User: What surface does this minibinder cover on its target, a NUDIX domain-containing protein from the Pseudomonas putida group?

Target sequence: MKQRATVICRRGRQLLFVRRGKSRWNLPGGRPMRSESLMQAAFRELEEETGMKPAEMLLIARFETLSVEHFVSVADFDKDYFAPMPLSEITACKWFSDDAKGLRLTTDSELILRTFRKDIRTI

Starting binder: MRTRYFDIAINIDGEIREALFEYDLDRDELTVVAVFDDEGDELPVSLFPEERMDRLRRRVALLAAR

The predicted pose of the binder on its target:
């Protein structure tokens, strides 16, 4: 089963999403390389996609969909942190309300948010 | 004794250090079990910054309560 480091970036009650072209919005993340841990992949993918470097990440869940095993981590950012920069294959990055109102999400991102909404708001 | 294990990674001046934590639910105590460098080799646990422990303990307690 494919493994993915998936990162929930928080700024107050906002979460960060990324997209490629006209795709559905997704949580930042990607597959680990052979030479790195899932937490290393989380930091690397977030920086590669957005230029952002949090001070810490906390693994909160392992979440399996039909095809992907997500290792879900949380990273916090202050309101005055610099804006995310769409980098690599990413064409847009945006902060949205944590209910994702009005966003078309990937299936897995939608499932993760609904499953862990309480944890995302309290941890 | 009730214990839970948690993973955290911190970024110190561009270097990622991973740590495994043990949380004692009965005593509300968080302990660093192992620290790793960016190549996965084990480092002394004393290298984990102690000033982050209170904040992490509070966050981990919330995780353990769910």
């Amino acid at each position: 089963m494919k493994q993915r480091a998936t990162v929930i970036c928080r700024r107050g009650r906002q979460l960060l999403f990324v997209r490629r072209g006209k795709s559905r919005w997704n949580l930042p993340g990607g597959r680990p390389m052979r030479s790195e841990s899932l937490m290393q992949a989380a930091f690397r993918e977030l920086e590669e996609e957005t230029g952002m470097k949090p001070a810490e990440m906390l693994l909160i869940a392992r979440f399996e969909t039909l095809s992907v095993e997500h290792f879900v981590s949380v990273a916090d950012f202050d309101k005055d942190y610099f804006a995310p920069m769409p980098l690599s294959e990413i064409t847009a990055c945006k902060w949205f309300s944590d209910d994702a109102k009005g966003l078309r999400l990937t299936t897995d991102s939608e499932l993760i948010l609904r499953t862990f909404r309480k944890d995302i708001r309290t941890i | 004794m009730r214990t839970r294990y948690f993973d955290i990674a911190i970024n110190i001046d561009g270097e990622i250090r991973e740590a495994l934590f043990e949380y004692d639910l009965d005593r509300d105590e968080l302990t660093v079990v192992a620290v790793f460098d960016d190549e996965g080799d084990e480092l002394p646990v004393s290298l984990f910054p102690e000033e982050r422990m209170d904040r992490l303990r509070r966050r981990v307690a919330l995780l353990a309560a769910r």

Advisor: It covers an exposed strand of the target, around E56 to I60, and the flanking helices carrying M39, F43 and D119. The binder's first strand pairs with that strand, while its helix runs past target E56, L58 and I123. All structures and effects here are computed, not measured. Each round edits the template, the leading design at that point.

User: What does I8V do in the binder's first strand?

Advisor: It is predicted to be advantageous, and joins the template. Isoleucine rests against target L58, whereas the smaller valine only grazes M57 and L58. Binder R55 also loses its salt bridge to target D76, so the contacts don't explain the gain.

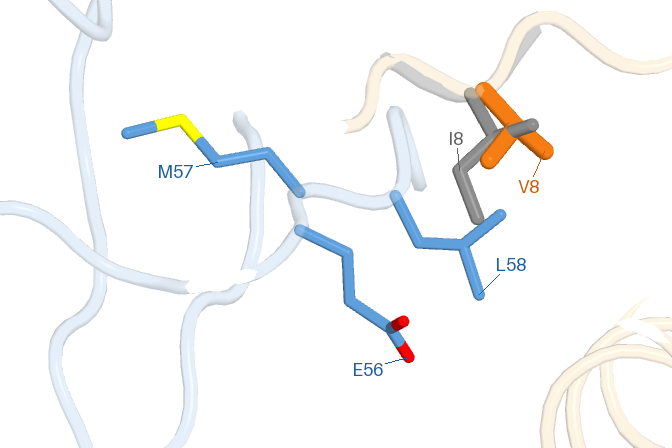
I8V near target E56, M57 and L58, with the old side chain gray, the new one orange and target residues blue. Dashes in these pictures mark polar contacts in a single prediction; only those that persist from model to model count as bonds in the text.

User: And R52H, in the helix?

Advisor: The edit is predicted to be tolerated, leaving the template unchanged. Arginine hydrogen-bonds to the target's A55 backbone and forms a salt bridge with E56. Histidine leans on A55 and hydrogen-bonds to E56, which may be an adequate substitute.

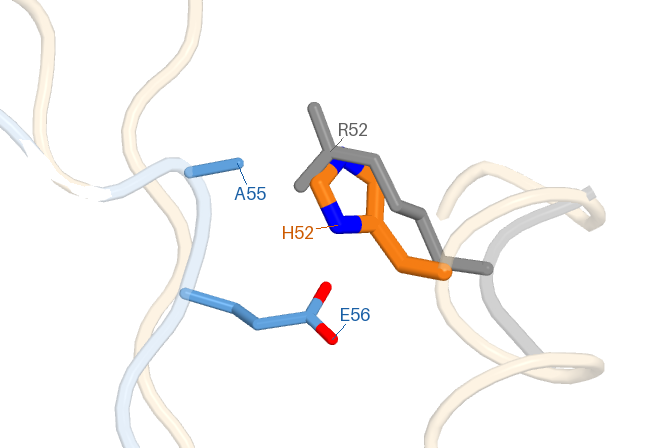
R52H beside target A55 and E56.

User: What about R55K, a turn along?

Advisor: This too is predicted to be tolerated, and arginine stays. Its salt bridge to target E56 gives way to a faint lysine contact with D76, suggesting that this bridge is dispensable.

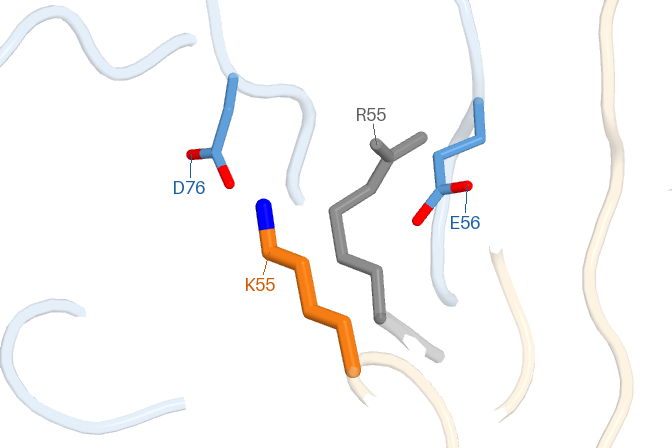
R55K with target E56 and D76.

User: How does V60W fare?

Advisor: It is predicted to be severely damaging, and is dropped. Valine in this helix position just brushes target L58; with tryptophan, the binder cannot be placed reliably. The bulky ring may disrupt the helix's packing.

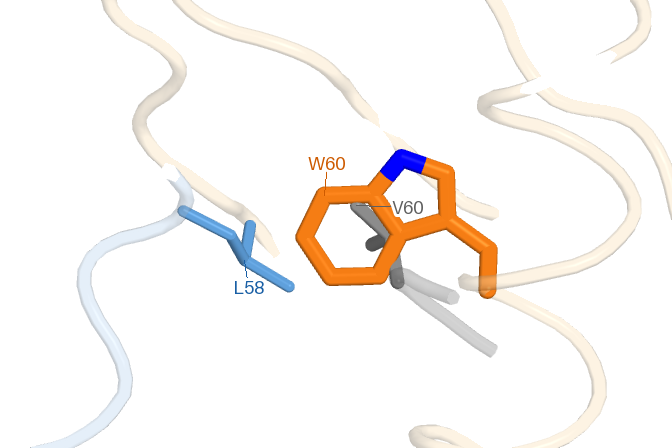
V60W near target L58.

User: What happens with I10V in the first strand?

Advisor: The prediction is that it is tolerated, so the template stands. Both side chains lie against target E56, and isoleucine's extra methyl group appears to add little.

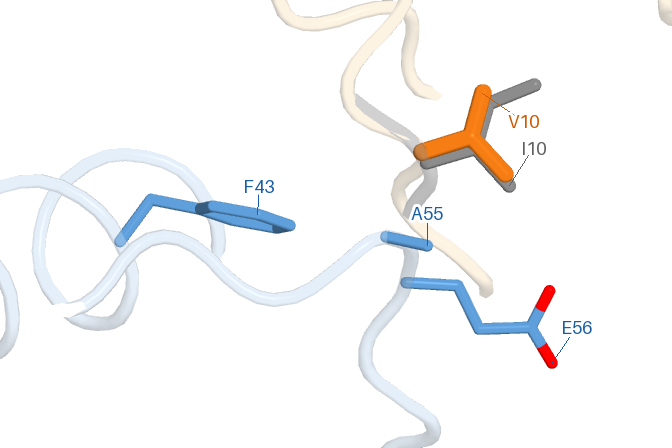
I10V with target F43, A55 and E56.

User: And R66M, at the binder's C-terminus?

Advisor: Methionine is predicted to be damaging, and is not kept. Arginine forms a salt bridge with target D119 and a hydrogen bond to the I60 backbone. Methionine still touches D119 but makes neither bond, which probably accounts for the loss. Binder R59 and L62 also lose contacts with target I123.

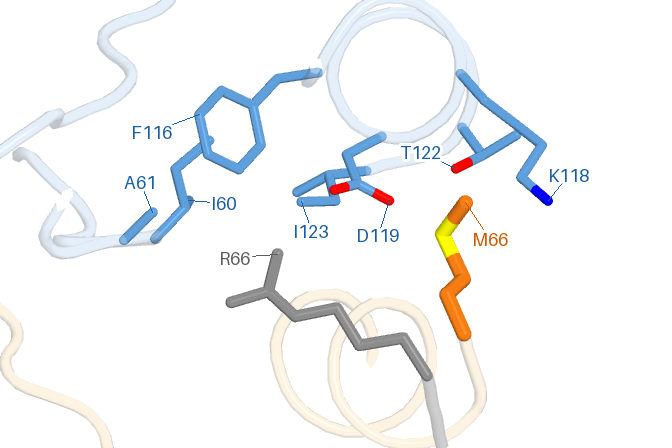
R66M amid target residues including I60, D119 and I123.

User: What does L56P do in the helix?

Advisor: It is predicted to be damaging, so leucine remains. Proline touches target E56 as leucine does, but binder R52 and R55 lose their salt bridges to it. Lacking a backbone NH, proline may distort the helix that positions them.

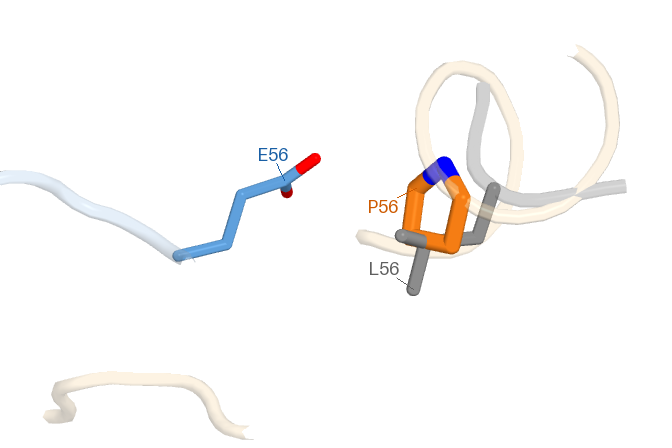
L56P beside target E56.

User: And L56K?

Advisor: Lysine is predicted to be highly damaging, and is discarded. Leucine's contact with target E56 gives way to a complex with no dependable arrangement. Despite the nearby acid, this position seems to need a nonpolar side chain.

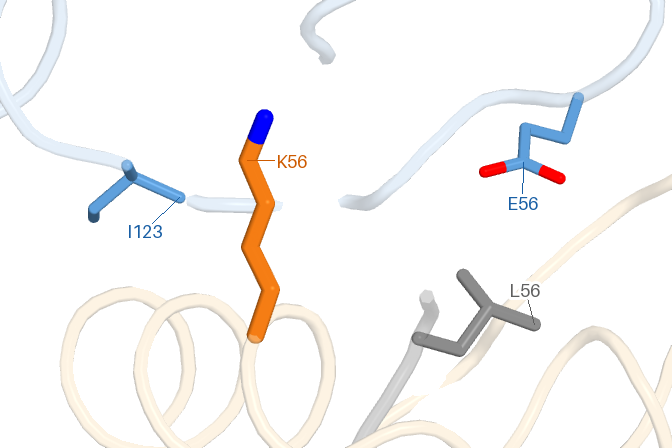
L56K laid onto the earlier design's pose, with target E56 and I123.

User: How about L62I, late in the helix?

Advisor: That swap is predicted to be tolerated, and is not adopted. Leucine sits against target I123, and isoleucine touches T122 as well. Either hydrophobic shape seems to serve.

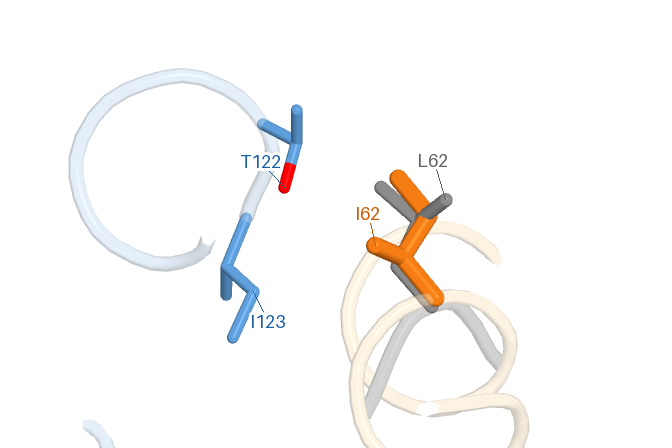
L62I with target T122 and I123.

User: What comes of L56F?

Advisor: It is predicted to be strongly advantageous, and enters the template. Leucine contacts only target E56, while phenylalanine also reaches L58, plausibly burying more nonpolar surface. Binder R58 gains a hydrogen bond to the target's T122 backbone, although binder R59 loses its own to I123.

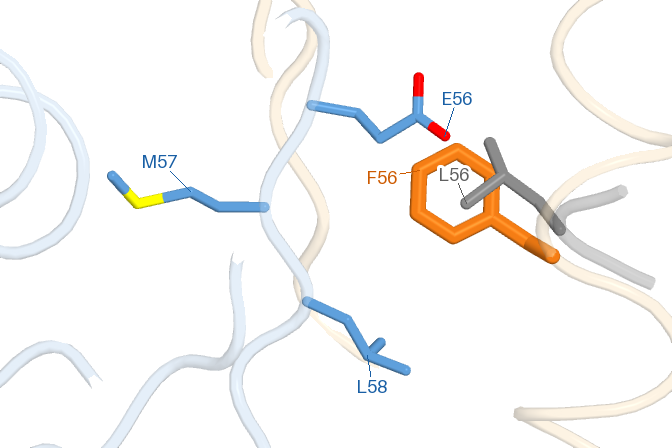
L56F with target E56, M57 and L58.

User: And R66Q?

Advisor: Glutamine is predicted to be advantageous, and is carried forward. A hydrogen bond to target D119 replaces arginine's salt bridge and its bond to the I60 backbone, while binder F6 comes against target L58. Taken with methionine's result, this suggests that polar bonding matters here more than charge.

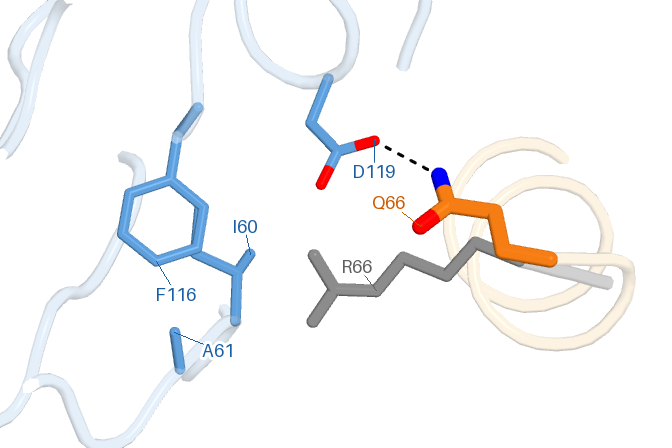
R66Q with target I60, A61, F116 and D119.

User: What does R59K do in the helix?

Advisor: It is predicted to be advantageous, so the template takes it. Both residues touch target L58 and I123, form a salt bridge with D76, and sit near the like-charged R10. Binder L63 loses contact with target L58. These contacts leave the improvement unexplained.

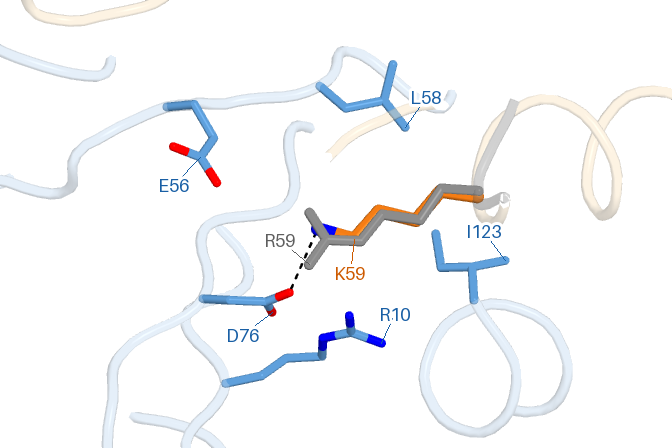
R59K among target R10, E56, L58, D76 and I123.

User: Back in the first strand, what about D7T?

Advisor: Threonine is predicted to be tolerated, and the template keeps aspartate. Both touch target L59 and pair with its backbone, a bond that needs no particular side chain. Threonine adds a contact with target M39, to no evident benefit.

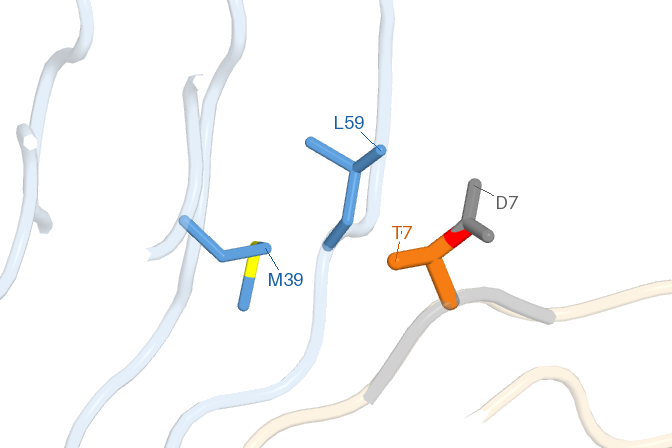
D7T with target M39 and L59.

User: And A9G, further along that strand?

Advisor: It is predicted to be tolerated, though alanine stays. Glycine gives up contact with target M39 and F43 but retains the backbone hydrogen bond to M57. That pairing seems to matter more than the methyl group.

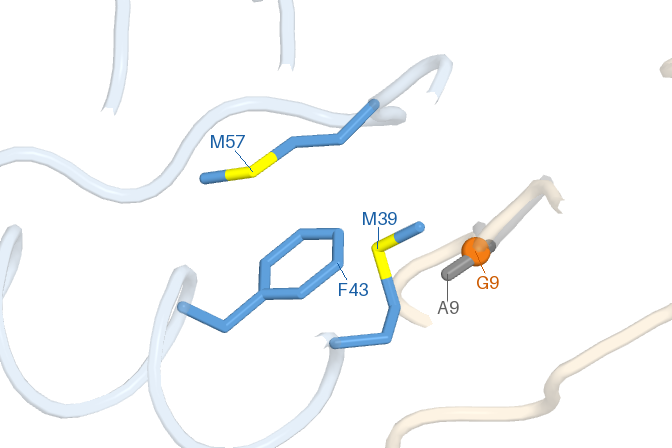
A9G with target M39, F43 and M57.

User: How does V60P turn out?

Advisor: The edit is predicted to be very damaging, and is set aside. Valine's light touch on target L58 disappears, binder F56 leaves L58, and binder R58 loses its bonds to the target's T122 and I123 backbone. As with tryptophan, a disturbed helix may be responsible.

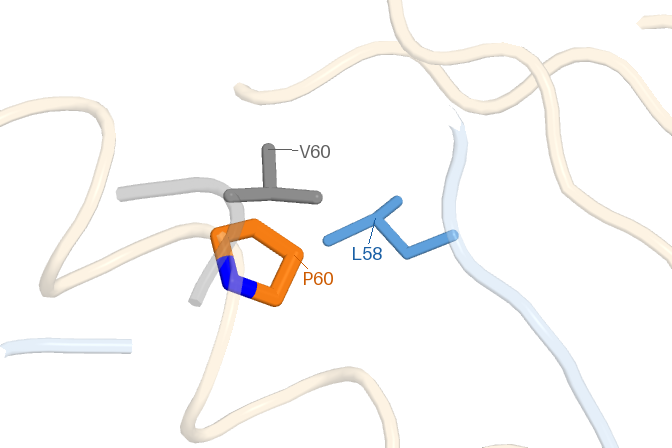
V60P near target L58.

User: What about D7E?

Advisor: Glutamate is predicted to be tolerated, with no change of template. It preserves aspartate's contacts with target L59, and its longer side chain reaches a salt bridge with target R62. Water may compete with that bridge, limiting its value.

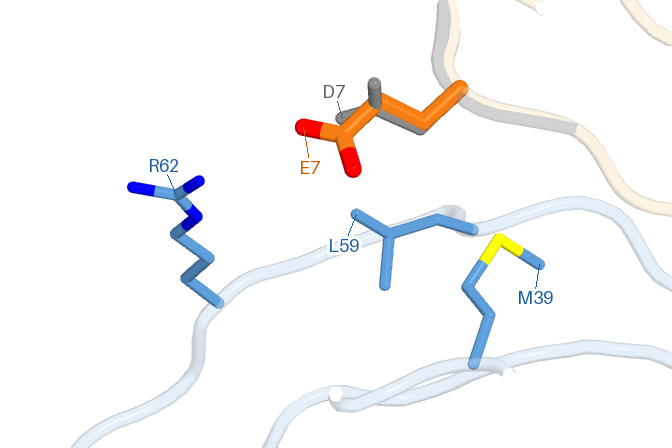
D7E with target M39, L59 and R62.

User: And D38A, in a binder loop?

Advisor: This is predicted to be tolerated, and is not taken up. Both residues hydrogen-bond to target Q40 through their backbone, so the carboxylate appears unnecessary.

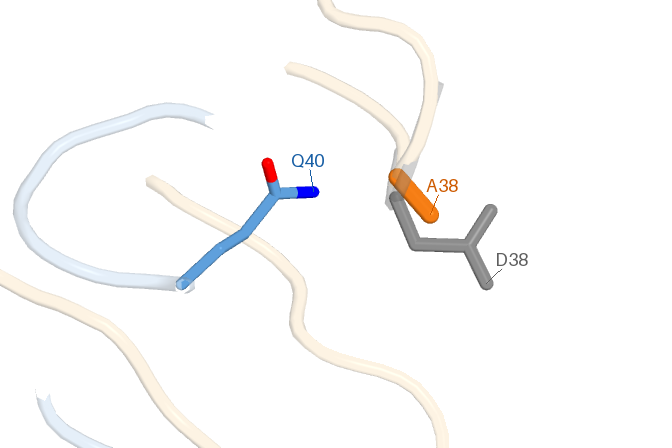
D38A beside target Q40.

User: What does F56A do?

Advisor: Alanine is predicted to be severely damaging, so phenylalanine stays. The ring lies against target E56 and L58, whereas alanine keeps no consistent contact. Binder F6 and R58 lose their target contacts too, suggesting that the ring helps seat the wider interface.

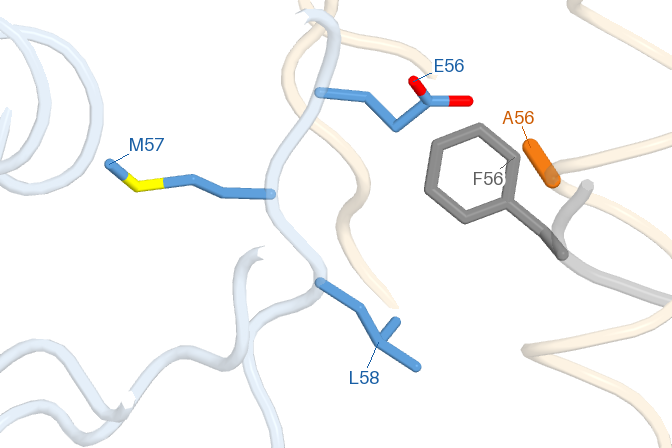
F56A with target E56, M57 and L58.

User: And R52T?

Advisor: It is predicted to be damaging, and arginine is retained. Threonine only skims target E56, giving up both the salt bridge and the hydrogen bond to the A55 backbone. It is probably too short to bond with E56 as arginine and histidine do.

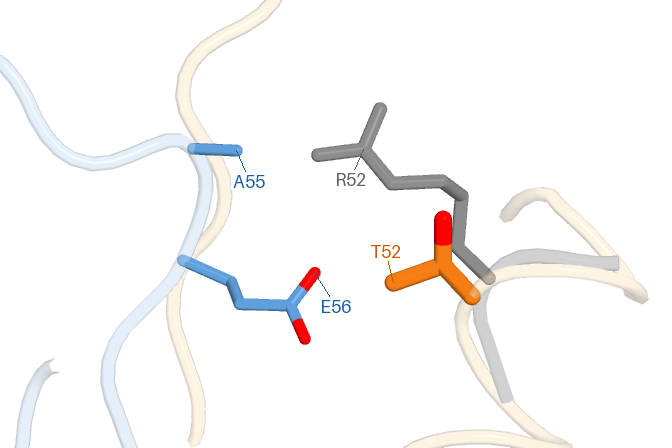
R52T beside target A55 and E56.

User: Which design comes out best overall?

Advisor: The one carrying I8V, L56F, R59K and R66Q. Its modelled interface is confident, and it is predicted to be far better than the start.

Final binder: MRTRYFDVAINIDGEIREALFEYDLDRDELTVVAVFDDEGDELPVSLFPEERMDRFRRKVALLAAQ

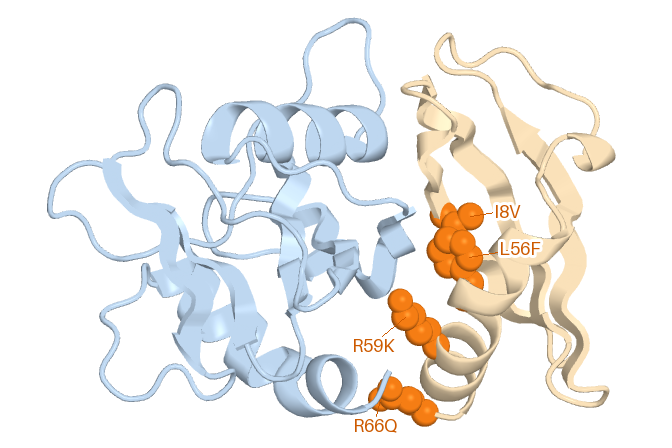
The final complex, with the target pale blue, the binder pale orange and side chains that differ from the start as orange spheres.

User: So what does this target want from a binder?

Advisor: The predictions favor a strand whose positions 7, 9 and 11 pair with the target's L59, M57 and A55 backbone, plus a helix covering target E56, L58 and I123. The strongest preference is for a large hydrophobic side chain at binder position 56, with phenylalanine the best of those tried.

Around it, they favor a polar residue at binder 52 long enough to bond with target E56, lysine at 59 near target D76, and glutamine at 66 facing target D119. Valine is preferred to isoleucine at binder 8, while positions 7, 9, 10, 38, 55 and 62 accept the substitutions tried.

They disfavor proline at binder 56 or 60, lysine or alanine at 56, tryptophan in place of the compact valine at 60, threonine at 52 and methionine at 66.